Designing a minibinder against a thioredoxin domain-containing protein

A tryptophan on a surface loop was the most distinctive residue of the site on this target, a thioredoxin domain-containing protein. Next to it ran a helical stretch of nonpolar, polar and charged side chains, and a 70-residue minibinder was modelled across both features. All structures and outcomes described here were computed from predictions of the complex and its interface, and none was measured.

Target sequence: MKVLKFGAVWCTGCIVMKPIWAEIEEEIPELKAEYFDYDENPEEIKKWDIGDEIPVFIFLDKEGKEFNRVVGQRSKEELVKFVKENLQK

Starting binder sequence: GPERFIATLPDGREVPIAAVQARPNHWRVVEWPESEGVEEAAIPLVDGRLTAYYLVRNVPDAQQATVRRQ

Backbone model:
Amino acid sequence: MKVLKFGAVWCTGCIVMKPIWAEIEEEIPELKAEYFDYDENPEEIKKWDIGDEIPVFIFLDKEGKEFNRVVGQRSKEELVKFVKENLQK
Amino acid sequence: GPERFIATLPDGREVPIAAVQARPNHWRVVEWPESEGVEEAAIPLVDGRLTAYYLVRNVPDAQQATVRRQ
């Protein structure tokens, strides 16, 4: 499983989520993560159909296929539960 | 160029900040007093209110400050 994180320096929800993801990735070091700045990566924004609302977190299986996405802020507890339940994907 | 704002911190202190409008209703903060240890900050305008959301070095959660134009 891999998470693609889409955010921007002007995005307050992205600021709120940054320390939350840092804690999750520390607790679950096998989780693969990649960050894309919304303004610097227009091809990735188009590829993944990222709209005007950020942050966006896209979850990929081991074959790189999207199986879920989250738009906006979520609690650490919700994300940890989801990640642990889907780590093998 | 950068716009000037005053942030009222959670402890009641007022500090000058500078920010650049990156999108309608969103500013990216480009200057914060170094003594505050701020690593990242942004200012949304929501329902007529400006609020700074910011990360402080070694503080685990995002902080909020009320903001007004200078």

In the starting model, binder residues A22, R23, H26 and A42 gathered around the tryptophan, target W10, while binder R28 lay against target V9. The binder's fourth and fifth strands and a following loop covered the helical stretch from target T12 to E23. In each round, a script made substitutions in the running best, and they were carried forward only if the variant came out ahead in the prediction.

Round 1. A42Y+P44Y put tyrosines on the binder's fourth strand, where A42 had rested against target W10 and P44 against target T12. Computed binding went down sharply, and the starting design remained the running best. The variant could not be placed on the target with confidence, so its contacts were unknown. The aromatic rings probably needed more room than the compact residues they replaced, although the loss could not be assigned to either one.

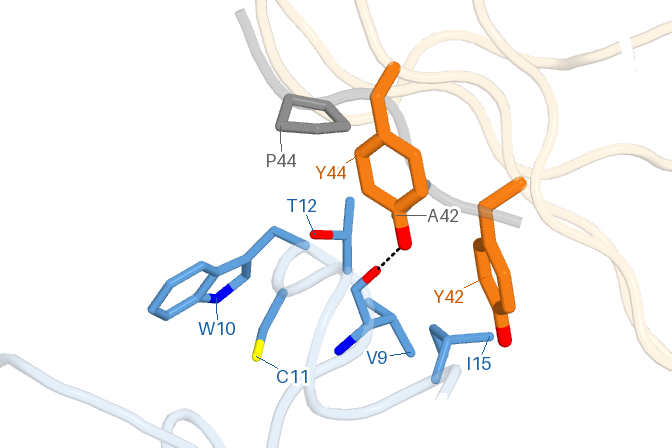
A42Y+P44Y near target V9, W10, C11, T12 and I15, with old side chains in gray, new ones in orange and target residues in blue. These views use one predicted model apiece and draw its polar contacts as dashes; a bond that most other predictions lack is treated as absent in the text.

Round 2. D61R reversed the charge of a binder loop residue that had sat close to the negatively charged target E23. The variant came out ahead in the prediction and became the running best. The new arginine formed a salt bridge with E23. The likely reason for the gain was that a single substitution both removed a repulsion between two acidic side chains and put an attraction in its place.

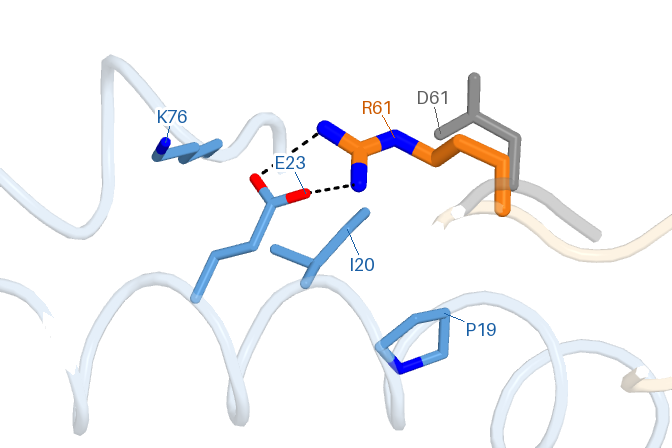
D61R with target P19, I20, E23 and K76.

Round 3. L55M changed a leucine on the binder's fifth strand that had lain against target I15, K18 and P19. The prediction put this variant far behind the running best, and no reliable binding arrangement emerged. Methionine is nonpolar and similar to leucine in volume, but it is unbranched and more flexible. This patch of helix therefore seemed to depend on the shape of the side chain as well as its nonpolar character.

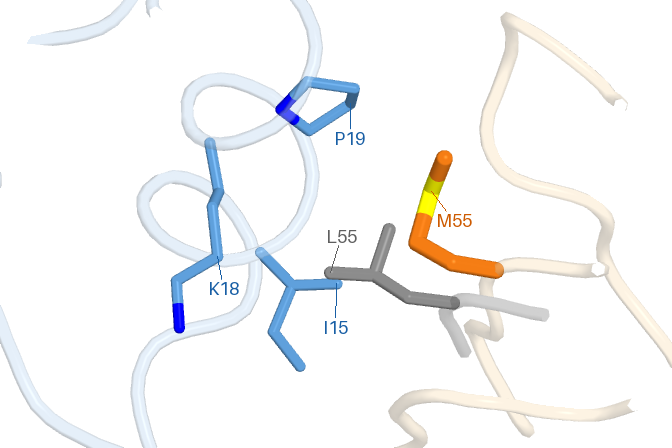
L55M beside target I15, K18 and P19.

Round 4. V20R+V56T replaced valines on the binder's second and fifth strands, neither of which had touched the target consistently. Computed binding went down, and the pair was dropped. The new residues made no lasting contact either, but the salt bridge between binder R61 and target E23 disappeared. One or both substitutions may have shifted the sheet or the loop after it, which is one way a change outside the interface can reach it.

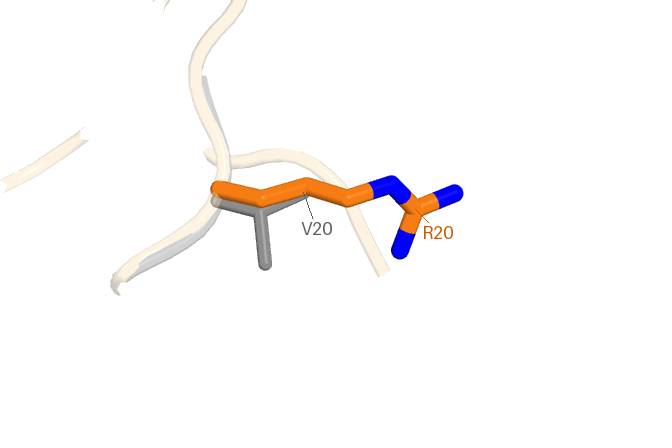
V20R, with no target residue near enough to be drawn.

Round 5. A22R+Y53E introduced charges at binder A22, a second-strand neighbor of target W10, and at binder Y53, which had leaned on target T12 from the fifth strand. The pair came out far behind in the prediction. Its position on the target was too uncertain for contacts to be read. Arginine may have crowded the tryptophan, or glutamate may have been a poor replacement for the broad tyrosine ring, and the round could not separate these explanations.

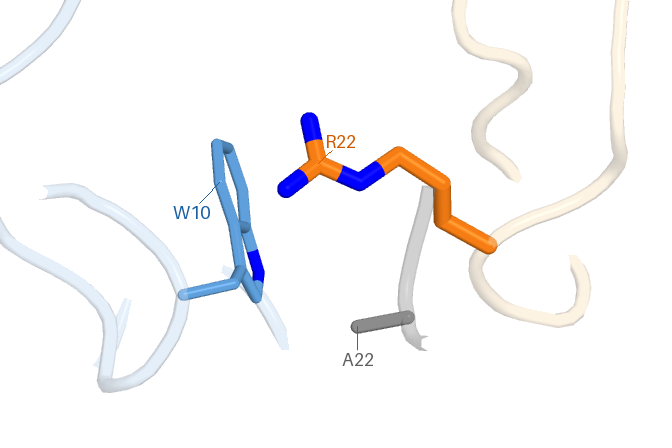
A22R next to target W10.

Round 6. R28F+A62M altered the binder's third-strand arginine, which had touched target V9, and a loop alanine, which had touched target V16. A large fall in computed binding followed, with no trustworthy model of the complex. Offering nonpolar side chains to valines is chemically reasonable, but they must also fit the space. The rigid ring, the longer methionine or both may have failed to do so.

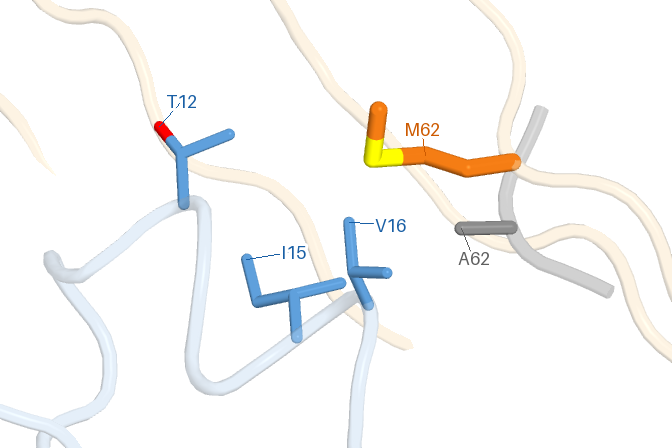
A62M with target T12, I15 and V16.

Round 7. H26F exchanged one ring for another on the binder's third strand, where histidine had lain against target W10. Computed binding dropped steeply. The prediction gave no dependable placement, but this time the loss belonged to a single substitution. Histidine is smaller than phenylalanine and carries polar nitrogens, so its size or polarity probably mattered here, and being aromatic was not enough.

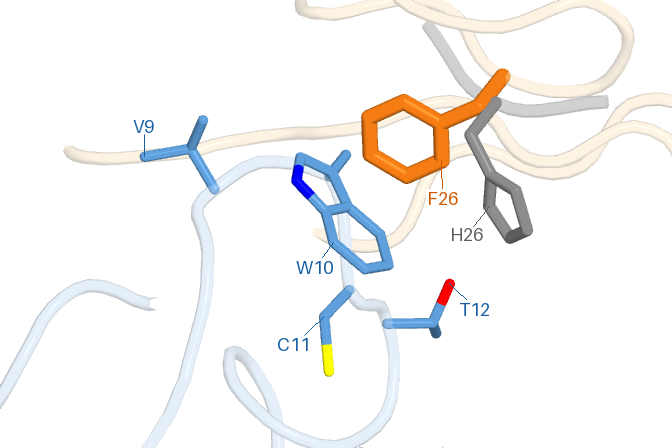
H26F near target V9, W10, C11 and T12.

Round 8. A62V enlarged the binder loop alanine that had sat against target V16. The variant came out behind the running best in the prediction. Despite its extra carbons, the valine only grazed target I15 and V16. A plausible reading was that alanine let the loop approach the helix closely, whereas a side chain branched next to the backbone held it away.

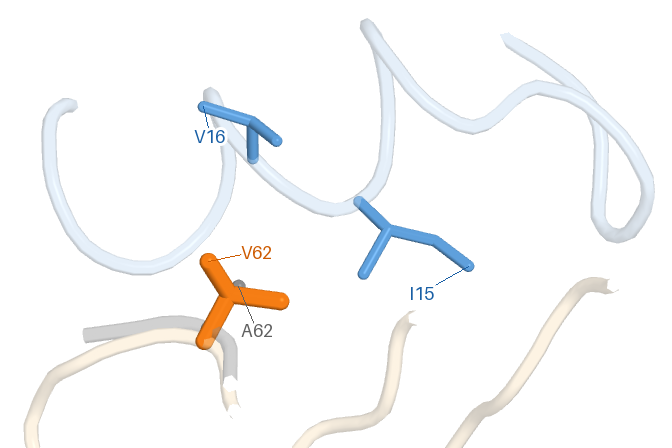
A62V beside target I15 and V16.

Round 9. I17V+A22V changed the binder's second strand at I17, which had no consistent target contact, and at A22, which had touched target W10. Computed binding went down by a wide margin. Binder V22 still met W10 and V17 stayed out of the interface, while binder E40 shifted its packing from target K18 to I15. These modest changes did not explain so large a loss.

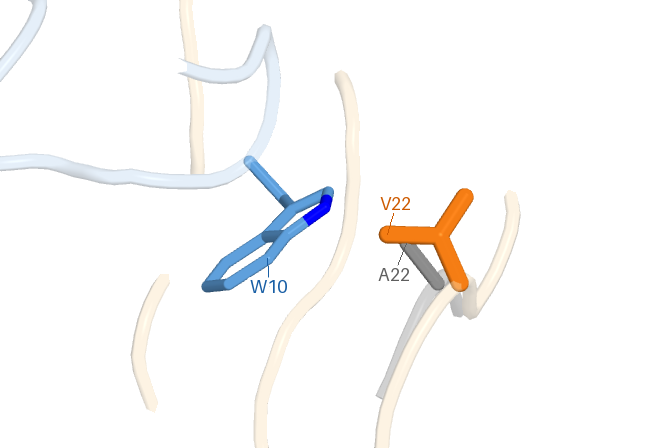
A22V next to target W10.

Round 10. E40M removed the charge from a glutamate on the binder's fourth strand that had both lain along target K18 and formed a salt bridge with it. The variant finished far behind in the prediction, and its bound arrangement was uncertain. Methionine can cover the carbon chain of a lysine but cannot pair with its positive tip. Loss of the charge pair was therefore the likeliest cause.

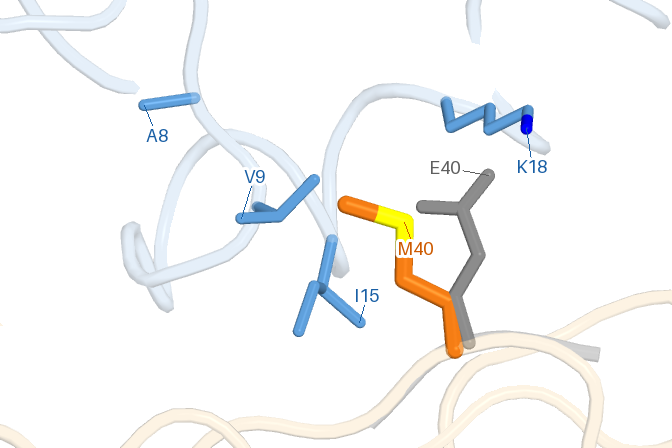
E40M with target A8, V9, I15 and K18.

Round 11. R61V+A62I placed branched nonpolar residues in the binder loop, where R61 had paired with target E23 and A62 had touched target V16. Computed binding fell heavily, and the binder found no convincing position on the target. Valine could not have kept the salt bridge, and isoleucine had the same kind of branching that was tested in round 8. Both substitutions may have contributed, in unknown proportions.

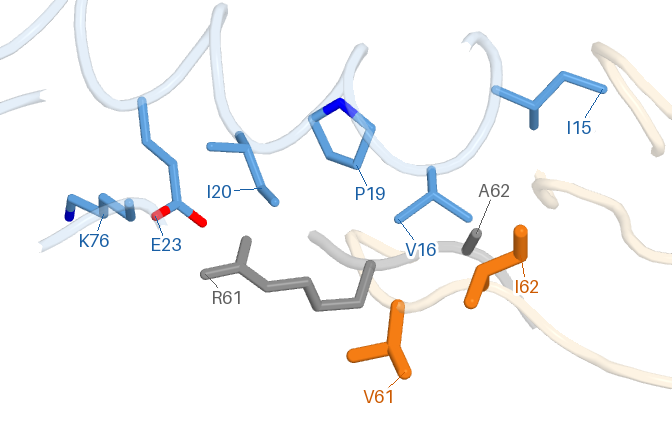
R61V+A62I near target I15, V16, P19, I20, E23 and K76.

Round 12. H26V+A41L replaced the binder histidine next to target W10 and a fourth-strand alanine that had only brushed target V9 and I15. In the prediction, the pair came out far behind the running best. No new contacts could be assigned reliably. Losing the histidine may have been costly, as it was in round 7, although crowding by the larger leucine was also possible.

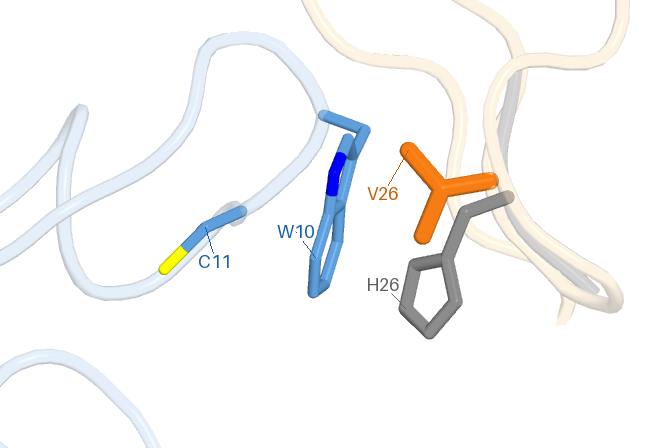
H26V laid onto the earlier design's pose, with target W10 and C11.

Round 13. A42I+A62M enlarged two binder alanines, the first in contact with target W10 and the second with target V16. The result was a steep decline in computed binding, without a confidently modelled complex. Both positions had already fared poorly in variants with larger side chains. The pattern suggested that these alanines marked places where the two proteins left little space between them.

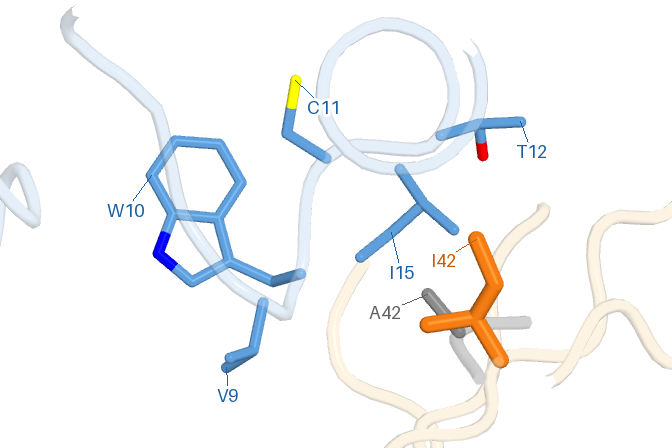
A42I among target V9, W10, C11, T12 and I15.

Round 14. R23M+L55Y changed the binder's second-strand arginine, which had flanked target W10, and the leucine that had covered target I15, K18 and P19. This variant came out far behind in the prediction, and how it would sit on the target remained unresolved. Since position 55 had not tolerated methionine, a bulky tyrosine was a plausible cause. Any separate effect of losing the arginine was hidden by the pairing.

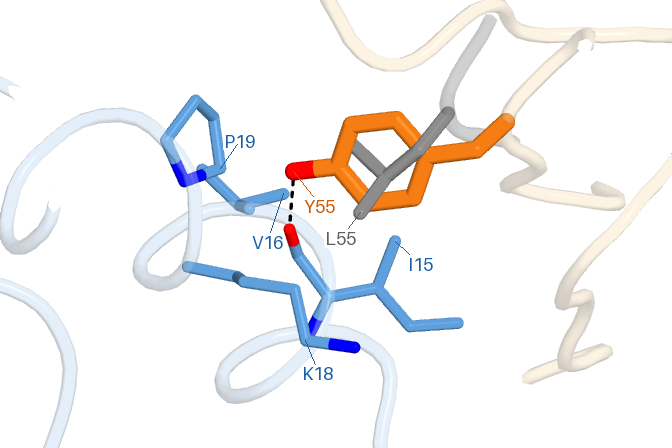
L55Y beside target I15, V16, K18 and P19.

Round 15. V20E+P44D introduced acidic residues at binder V20, which had no regular target contact, and at binder P44, which touched target T12 only lightly in the running best. Computed binding went up greatly, and the variant became the running best, with D61R retained. Binder D44 sat against T12 and formed a hydrogen bond with it, while E20 stayed out of contact. Elsewhere, binder A42 gained contact with target T12, binder R61 with target I20, and binder A62 with target I15. Aspartate can accept hydrogen bonds that a proline side chain cannot, and this may have seated the binder more closely along the helix. Neither substitution was tested alone, however, so the credit belonged to the pair.

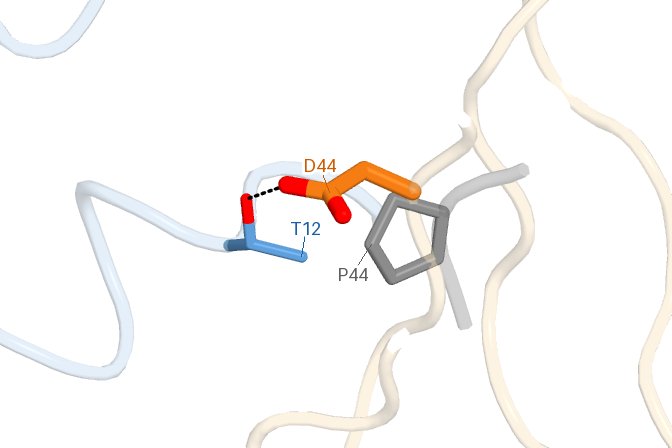
P44D next to target T12.

Round 16. A42L lengthened the binder alanine that now touched both target W10 and T12. Computed binding went down sharply from the new running best. The leucine reached target V9, W10, C11, T12 and I15, but binder A22 and R28 lost contact with target W10, and binder Y53 lost target V16. It probably acted as a wedge, making contacts of its own while lifting its neighbors away. This single substitution supported the suspicion from rounds 1 and 13 that position 42 had little room.

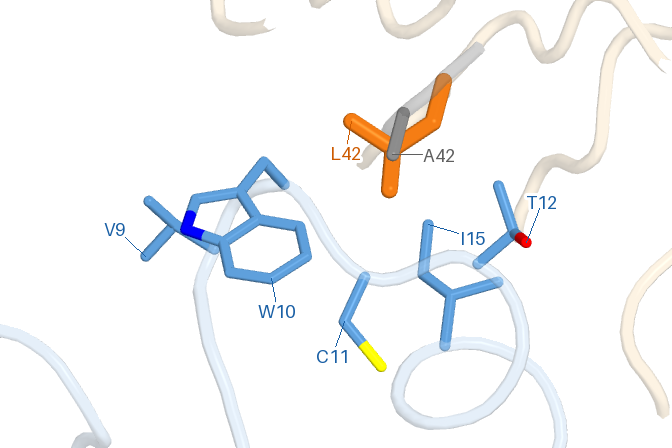
A42L among target V9, W10, C11, T12 and I15.

Round 17. V46R put a positive charge on the binder's fourth strand, in place of a valine with no persistent target contact. Computed binding was essentially unchanged, and the substitution was not carried forward. The arginine did not engage the target either, which probably explained why such a large chemical change mattered so little.

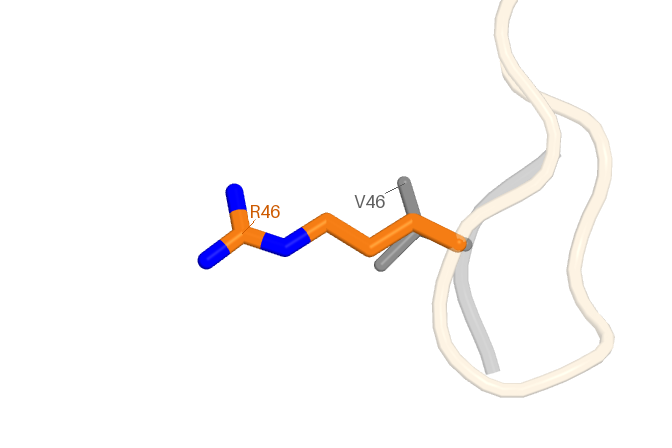
V46R, with no target residue within drawing range.

The best design overall was the one from round 15, which carried V20E+P44D+D61R. It came out far ahead of the starting design in the prediction, and its interface was modelled with confidence.

Final binder sequence: GPERFIATLPDGREVPIAAEQARPNHWRVVEWPESEGVEEAAIDLVDGRLTAYYLVRNVPRAQQATVRRQ

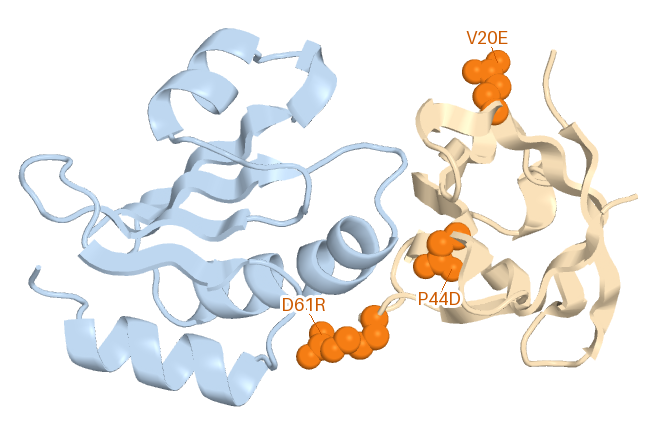
The whole final complex, with the target in pale blue, the binder in pale orange and the side chains of V20E+P44D+D61R as orange spheres.

Around target W10, the predictions favored a close-fitting pocket made of small alanines at binder positions 22 and 42, histidine at 26, and arginines at 23 and 28. In the final model, binder R23 also formed a salt bridge with target D39, and binder R28 covered target V9. The evidence was clearest for H26 and A42, since the others were only changed in pairs.

Along the helix, the predictions favored leucine at binder position 55 against target I15, K18 and P19, and alanine at 62 against target I15 and V16, with binder Y53 retained over target T12 and V16. Around this packing they favored complementary polar groups: glutamate at binder position 40 for target K18, arginine at 61 for target E23 despite the nearby positive charge of target K76, and aspartate at 44 to hydrogen-bond with target T12, the last tested only together with V20E. They disfavored extra bulk at binder positions 42 and 62, an acid facing target E23, removal of the acid facing target K18, and even seemingly conservative replacements of binder H26 and L55.